Biochemist: The target is the cell shape determination protein CcmA, from Gammaproteobacteria.

Target sequence: MLGKNKTNVDKIGTLISAEVELQGDLYFKGGVQIEGRVIGNIIAEEGVAAKLCITEEGYVEGEIRVPKVIINGQVKGDVYSNDHVELAAKARVTGNVHYNLIEMVMGAEVNGNLMHNGDQQVDLGKGASTKKDDSNLDVDYSAAEPG

Starting minibinder: SPPGARLRTEEEGGEEFEELEPSEMNEFMRRYNERRRRSGAESEEERLRVMREVFREYREEVERRRRRRQQ

In silico complex, binder last:
């Protein structure tokens, strides 16, 4: 009988209660639930499972970089997810949301762009300053490059 | 892969959803935000009613365009 529990990001390991205001960046892995205020960035450890849940009372001002994000509160800043974003009915986001998969519930509001990360359709690299094609394919028009 | 975007529409608390292209989800949200601001909807119920109305109109517009192209 192997009954072994596997890692489950749905399990909340950290709670920022409504009584808390965190000023600074939060780095984490596993599950975090925000009921209070975070003024700073929320960044999941790279390469590990992570899930962020922002409840109705929650408020985040800063960037969110987390693979799985559920928002039912207020976010002022950009959201970067390479996996799944859920915007529940009371979500209020001011900023851009980058997603691979997104589910919105009627009632959620986004004042900004919803940007799909799809392989070639992600606009992350279209920053106005440079259009860089690290794939040499675009640059081989000037192959050799020395001239 | 699939469109990547879903809008959960609930009729009677059912689990109905619509799959949307990313551009369609953006356009819907833009129309809703504009209509909401012009209408002055403030309560959650008023906002939700506006959002459902905008979605219904948008979906009908897309369907009308598809029918015209099939003529």
């Amino acid at each position: 009988m192997l009954g072994k529990n596997k890692t489950n990001v749905d399990k909340i390991g950290t709670l920022i209660s409504a009584e808390v205001e965190l000023q600074g960046d939060l780095y984490f892995k596993g599950g975090v639930q925000i009921e209070g205020r975070v003024i700073g960035n929320i960044i999941a450890e790279e390469g590990v499972a992570a899930k962020l849940c922002i409840t109705e009372e929650g408020y985040v001002e800063g960037e969110i970089r987390v693979p799985k994000v559920i928002i039912n509160g207020q976010v002022k800043g950009d959201v970067y997810s390479n996996d799944h974003v859920e915007l529940a009915a009371k979500a209020r986001v001011t900023g851009n949301v980058h997603y691979n998969l997104i589910e919105m519930v009627m009632g959620a509001e986004v004042n900004g762009n919803l940007m799909h990360n799809g392989d070639q359709q992600v606009d992350l690299g279209k920053g106005a300053s440079t259009k860089k094609d690290d794939s040499n394919l675009d640059v081989d028009y000037s192959a050799a490059e020395p001239g | 892969s699939p469109p990547g975007a879903r809008l959960r529409t609930e009729e009677e608390g059912g689990e109905e959803f619509e799959e949307l292209e990313p551009s369609e989800m953006n356009e819907f949200m833009r129309r809703y935000n504009e209509r909401r601001r012009r209408s002055g909807a403030e309560s959650e119920e008023e906002r939700l009613r506006v959002m459902r109305e905008v979605f219904r109109e948008y979906r009908e517009e897309v369907e009308r365009r598809r029918r015209r192209r099939q003529q």

Structural biologist: Every structure and binding outcome here is a computer model's prediction about the interface, not a measurement.

Biochemist: The first step makes the binder substitutions p.Arg8Leu, p.Tyr32Phe and p.Arg37Pro. What happens?

Structural biologist: Computed binding goes down, so the starting design remains the incumbent. On the binder's first strand, Leu8 keeps its backbone hydrogen bonds but loses the salt bridge to target Glu103. In the first helix, Phe32 lacks the hydroxyl that bonded to target Glu109. Position 37 has no lasting contact either way, though proline may distort that helix. The effects cannot be separated.

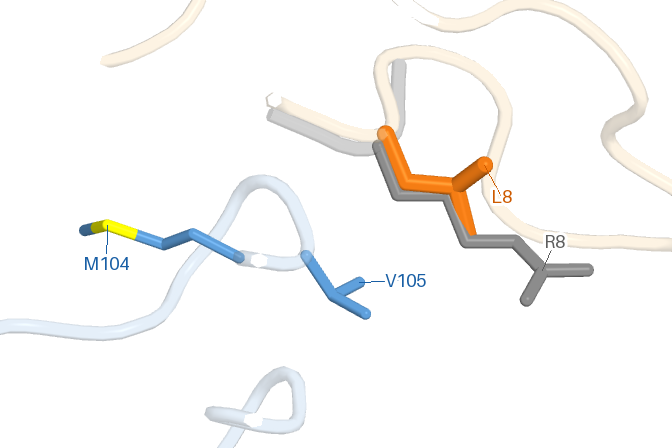
Binder p.Arg8Leu near target Met104 and Val105, with the old side chain gray, the new one orange and target residues blue. Throughout, dashed lines are the polar contacts of just the one model drawn; the text follows the consensus of the predictions, so the two can differ.

Biochemist: What about p.Arg6His, p.Leu7Tyr and p.Arg52Trp?

Structural biologist: They are predicted to impair binding. Binder Tyr7 still lies against target Met104 and Met106, and Trp52 in the second helix gains contact with Met106. But His6 loses the backbone hydrogen bonds to target Ile102 and Met104, so weakened strand pairing is a plausible cause.

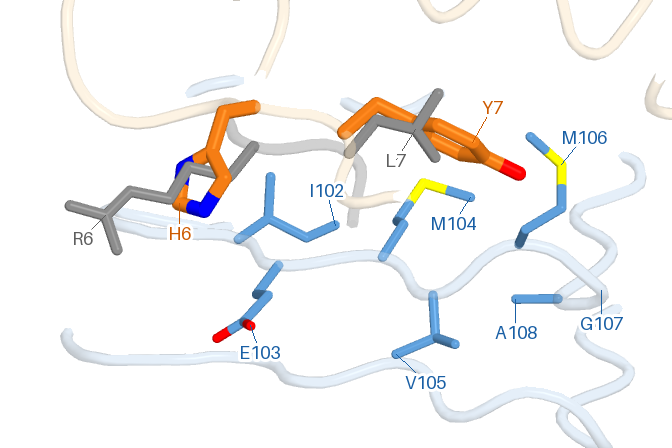
Binder p.Leu7Tyr and p.Arg6His beside target Ile102 through Ala108.

Biochemist: And p.Glu21Leu alone?

Structural biologist: Predicted binding is about the same, and the incumbent stays. Neither side chain at this binder loop position engages the target consistently.

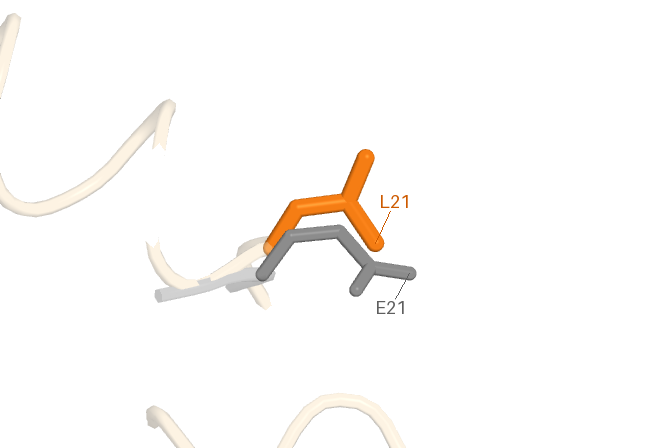
Binder p.Glu21Leu, with no target residue close enough to show.

Biochemist: What does p.Phe55Ala do?

Structural biologist: It lowers computed binding. The phenyl ring on the binder's second helix rests against target Met106, which alanine hardly reaches. Binder Glu44 also loses its salt bridge to target Lys90. The methionine probably benefits from a large nonpolar neighbour.

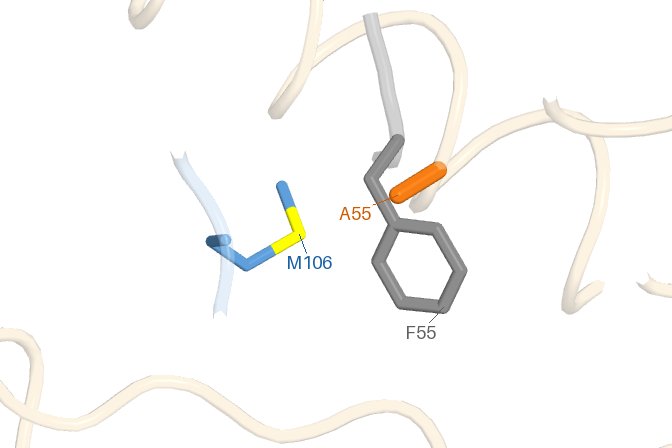
Binder p.Phe55Ala next to target Met106.

Biochemist: How does p.Arg30Gln fare?

Structural biologist: It is predicted to improve binding, and this design becomes the incumbent. Arg30, in the binder's first helix, has no stable partner, whereas glutamine hydrogen bonds to the backbone of target Gly112. Binder Asn26 gains a bond to target Asn113 and binder Phe28 meets target Met104, although binder Met25 leaves target Leu114. The shorter, neutral amide may let the helix settle better here.

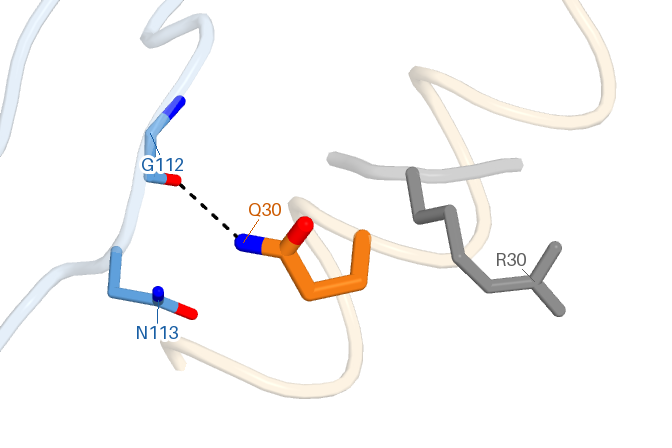
Binder p.Arg30Gln with target Gly112 and Asn113.

Biochemist: With Gln30 in place, what comes of p.Arg6His, p.Glu44Arg and p.Phe55Asp?

Structural biologist: Computed binding drops sharply, and the binder shifts on the target. His6 again loses the strand's backbone bonds, Asp55 gives up target Met106, and Arg44 loses glutamate's marginal contact with target Lys90 and Arg92. Disturbing strand pairing and nonpolar packing together could account for the drop.

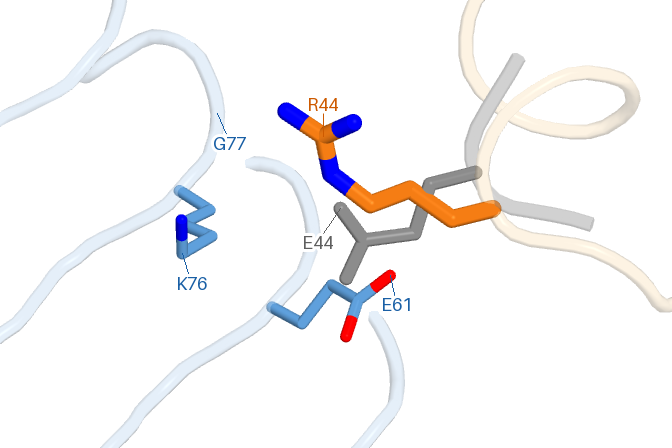
Binder p.Glu44Arg, with the old binder overlaid on the new pose, near target Glu61, Lys76 and Gly77.

Biochemist: And p.Ala5Gln, p.Glu44Asp and p.Phe55Asp?

Structural biologist: This step is predicted to impair binding greatly, even though binder Asp44 forms salt bridges with target Lys90 and Arg92. Gln5 loses alanine's faint contact with target Tyr99 and Ile102. Asp55 stays against target Met106, but puts a charge where a nonpolar ring was. That mismatch is a likely contributor, though it is not isolated.

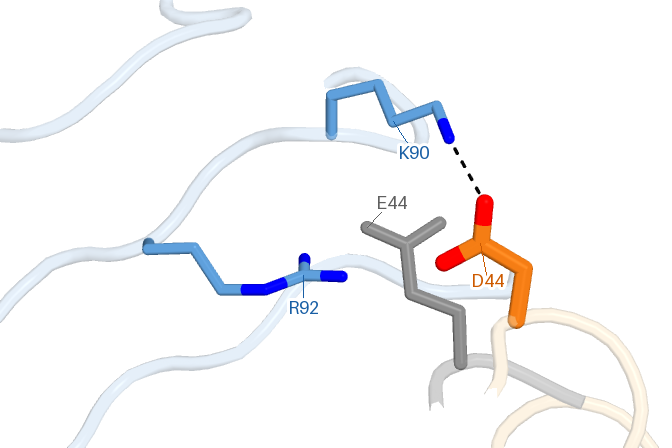
Binder p.Glu44Asp with target Lys90 and Arg92.

Biochemist: What follows from p.Met25Leu?

Structural biologist: Computed binding goes down. This side chain in the binder's first helix switches from target Met104 to Leu114. Binder Asn26 loses target Asn113, and binder Phe28 loses Met104, undoing contacts that arrived with Gln30. Branched leucine may fit less well than flexible methionine, despite their similar hydrophobicity.

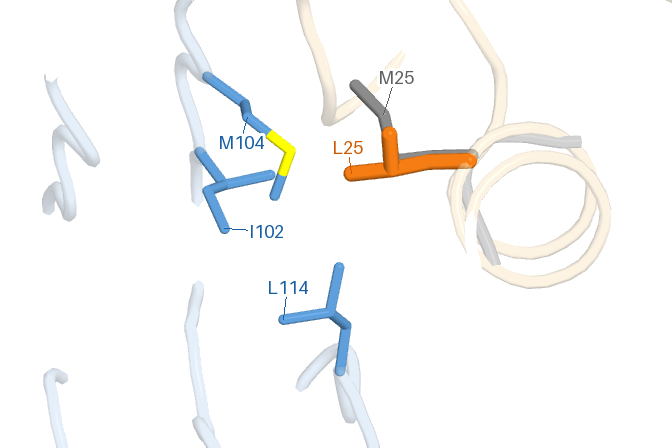
Binder p.Met25Leu among target Ile102, Met104 and Leu114.

Biochemist: Next come p.Gly4Lys, p.Thr9Tyr and p.Met51Gln. What is the result?

Structural biologist: Computed binding goes up, and all three enter the incumbent. Binder Lys4 keeps the backbone bond to target Ile102 and adds contact with His116. Tyr9 reaches target Met106, where threonine had no persistent contact in the previous incumbent. Gln51, in the second helix, preserves packing against target Met106 and Gly107 while its amide bonds to the backbone of Gly107 and Ala108. Any of these could contribute.

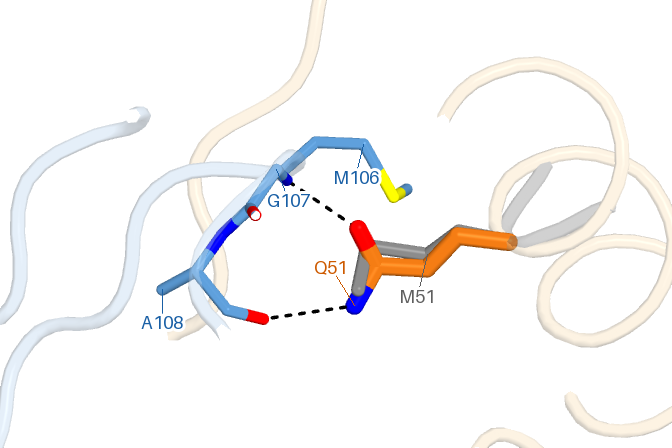
Binder p.Met51Gln beside target Met106, Gly107 and Ala108.

Biochemist: What about p.Arg36Lys, p.Arg47Lys and p.Gln51Met?

Structural biologist: Predicted binding hardly moves, so the incumbent is kept. Both binder lysines retain salt bridges to target Glu109, suggesting that either positive side chain serves. Position 36 loses its bond to target Asn111, and Met51 loses glutamine's bonds to the target backbone. That cautions against crediting the previous gain to Gln51 alone.

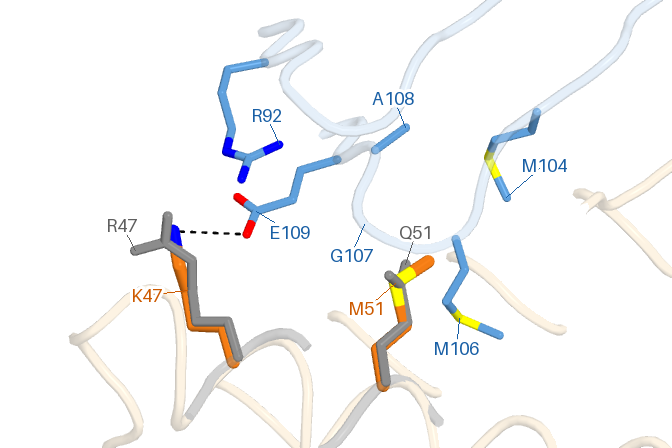
Binder p.Gln51Met and p.Arg47Lys near target Arg92, Met104 and Met106 through Glu109.

Biochemist: How do p.Leu7Ala, p.Glu27Asp and p.Glu44Gln turn out?

Structural biologist: They are predicted to impair binding severely. Binder Ala7 loses leucine's packing against target Met104 and Met106, and the binder changes position. Gln44 trades the salt bridge with target Lys90 for hydrogen bonds to target Lys68 and Asp83, while binder position 27 remains unengaged. Losing the leucine may unseat the strand, though the change at 44 could also matter.

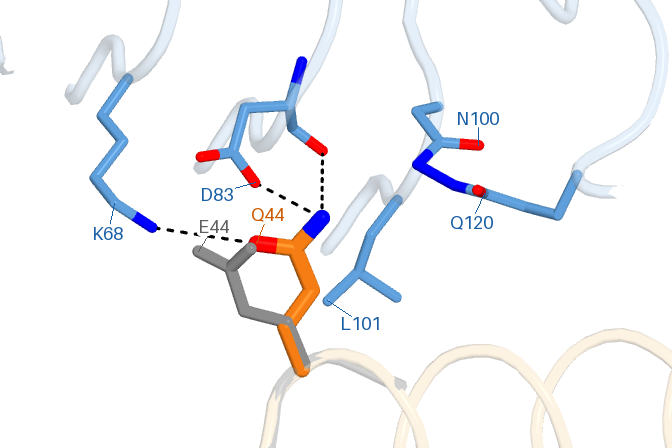
Binder p.Glu44Gln, with the old binder overlaid on the new pose, near target residues including Lys68 and Asp83.

Biochemist: And p.Pro2Gln?

Structural biologist: Computed binding is essentially unchanged. Proline in the binder's opening loop leans on target Leu101, while glutamine only grazes it, so that contact seems to add little. Pro2 stays.

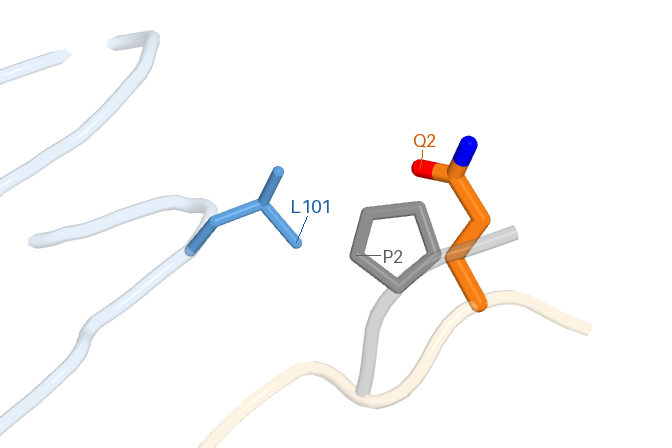
Binder p.Pro2Gln beside target Leu101.

Biochemist: What happens with p.Pro2Ile, p.Tyr32Asn and p.Arg68Leu?

Structural biologist: Predicted binding holds level, and none is adopted. Binder Ile2 keeps contact with target Leu101, and binder position 68 is outside the interface. Asn32 loses tyrosine's hydrogen bond and packing with target Glu109, so these look dispensable, at least in this combination.

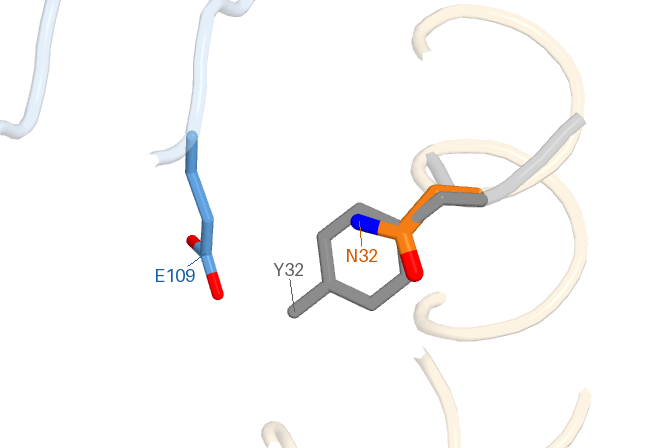
Binder p.Tyr32Asn with target Glu109.

Biochemist: What does p.Leu48Tyr bring?

Structural biologist: No real change in computed binding, so leucine stays. Both side chains reach target Met106 from the binder's second helix. Tyrosine also touches target Gly107, with no evident benefit.

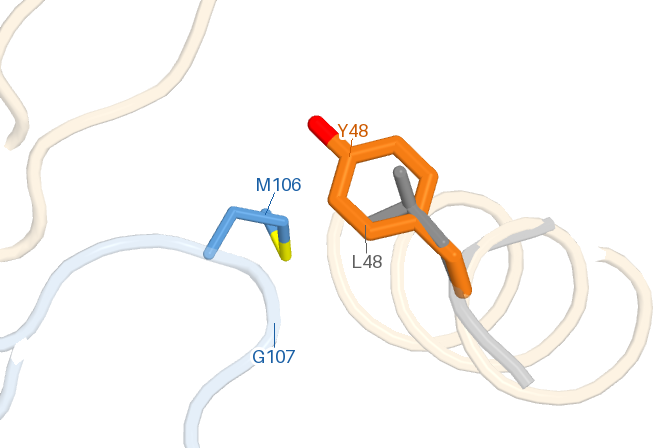
Binder p.Leu48Tyr near target Met106 and Gly107.

Biochemist: How about p.Asn33Gln, p.Arg36Trp and p.Arg69Pro?

Structural biologist: Computed binding goes far down. Binder Gln33 still bonds to the backbone of target Val110, but Trp36 loses the salt bridge to target Glu109 and the bond to Asn111. Since lysine is tolerated at 36, the missing charge is a reasonable suspect. Binder Asn26 also loses target Asn113, and Pro69, though away from the interface, could disrupt the second helix.

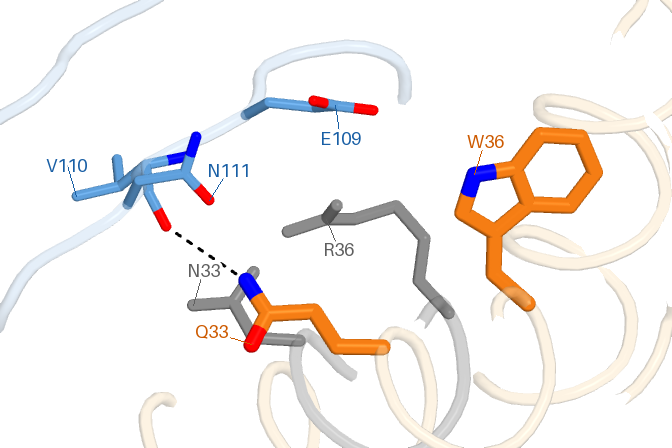
Binder p.Asn33Gln and p.Arg36Trp with target Glu109, Val110 and Asn111.

Biochemist: And p.Glu61Val?

Structural biologist: Predicted binding stays much the same, and the incumbent stands. This position on the binder's second helix has no sustained target contact before or after.

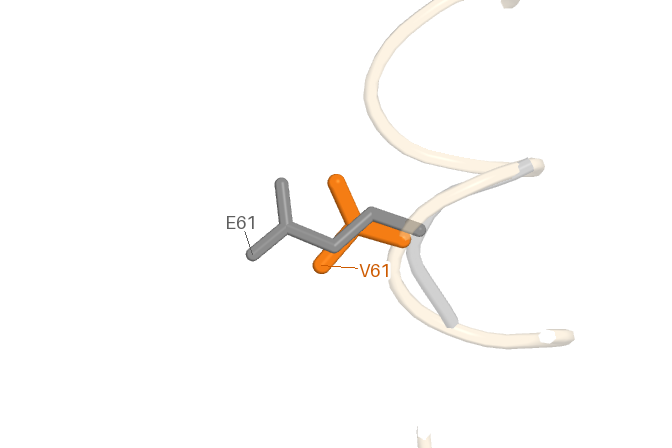
Binder p.Glu61Val, with no target residue near enough to draw.

Biochemist: What is the effect of p.Arg6Met?

Structural biologist: It is predicted to be about neutral for binding, so arginine stays. Binder Met6 loses the salt bridge to target Glu103 but, unlike histidine in the earlier steps, keeps the backbone bonds to Ile102 and Met104. Strand pairing appears to matter more here than charge.

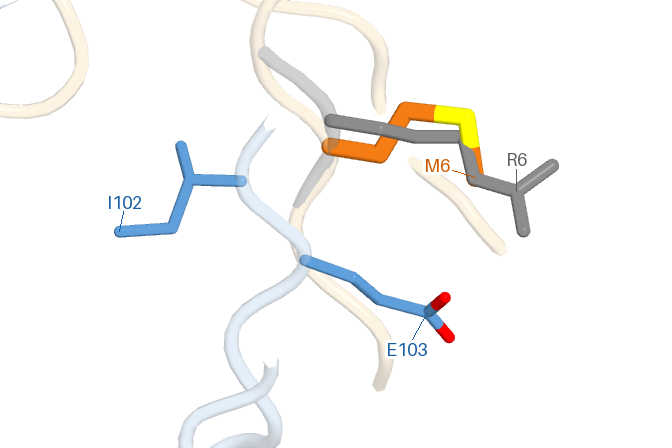
Binder p.Arg6Met beside target Ile102 and Glu103.

Biochemist: What of p.Pro22Trp, p.Arg37Leu and p.Gln51Tyr?

Structural biologist: Computed binding falls steeply. Binder Trp22 still meets target His116, and Tyr51 lies along target Met106 through Ala108, keeping the backbone bond to Ala108 but not Gly107. Leu37 loses arginine's bond to target Asn111, while binder Asn26 and Gln30 lose theirs to target Asn113 and Gly112. The bulky rings may disturb this polar network, but no single substitution can be blamed.

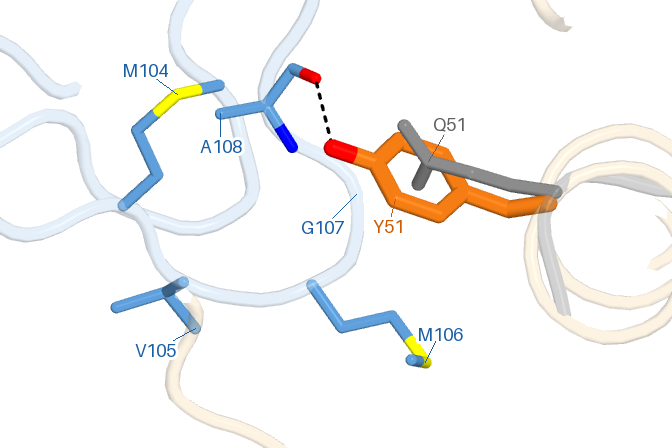
Binder p.Gln51Tyr alongside target Met104 through Ala108.

Biochemist: And p.Tyr9Trp?

Structural biologist: Predicted binding is roughly equal, and tyrosine is retained. Either ring on the binder's strand covers target Met106. Binder Arg6 loses its salt bridge to target Glu103, and binder Gln51 its packing with target Gly107, at no apparent net cost.

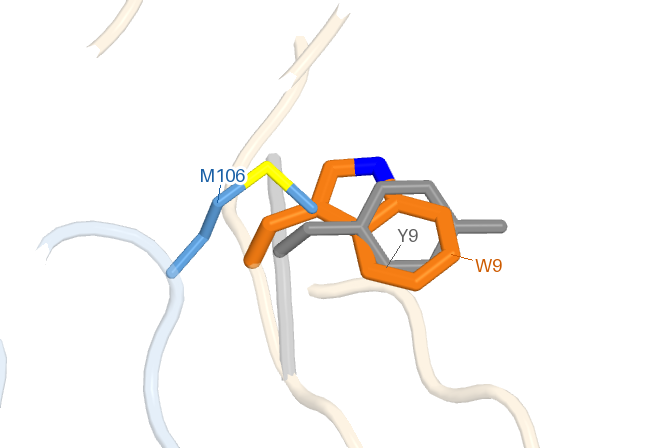
Binder p.Tyr9Trp next to target Met106.

Biochemist: Which design is best overall?

Structural biologist: The incumbent carrying p.Gly4Lys, p.Thr9Tyr, p.Arg30Gln and p.Met51Gln. Its predicted binding is far better than the starting design's, and its interface is modelled with confidence.

Final sequence: SPPKARLRYEEEGGEEFEELEPSEMNEFMQRYNERRRRSGAESEEERLRVQREVFREYREEVERRRRRRQQ

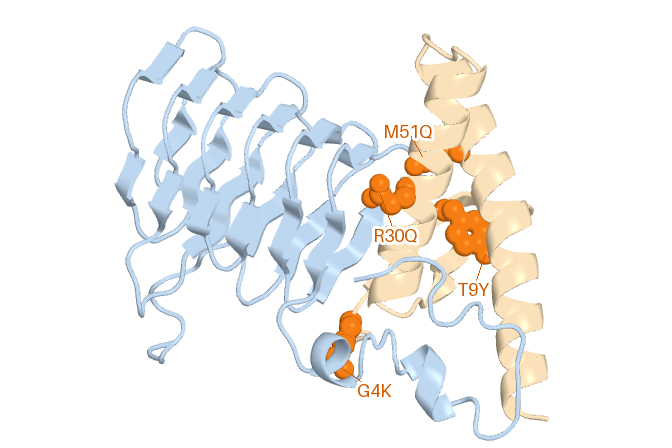
The whole final complex, with the target pale blue, the binder pale orange and side chains that differ from the start as orange spheres.

Biochemist: So what does this target want from a binder?

Structural biologist: The predictions favor a binder strand whose backbone, at positions 4, 6 and 8, pairs with target Ile102, Met104 and Met106. Around those two methionines they favor sizeable nonpolar binder side chains. Single substitutions support Met25 and Phe55, while the case for Leu7 rests on a combined step. Tyrosine or tryptophan serves at 9, and leucine or tyrosine at 48.

Along target Gly107 through Leu114, they favor polar partners. Binder amides at 26, 30, 33 and 51 hydrogen bond to the target backbone, with Gln30 the only gain isolated by a single substitution. Positive side chains at binder 36 and 47 pair with target Glu109, and binder Arg37 bonds to target Asn111.

They disfavor alanine at binder 55 and leucine at 25. From combined steps, and so less certainly, they also argue against aspartate at 55, histidine at 6, alanine at 7, tryptophan at 36 and new prolines in the helices. Added contacts do not ensure better computed binding, so the predictions favor preserving strand pairing and methionine packing first, then adding hydrogen bonds around them.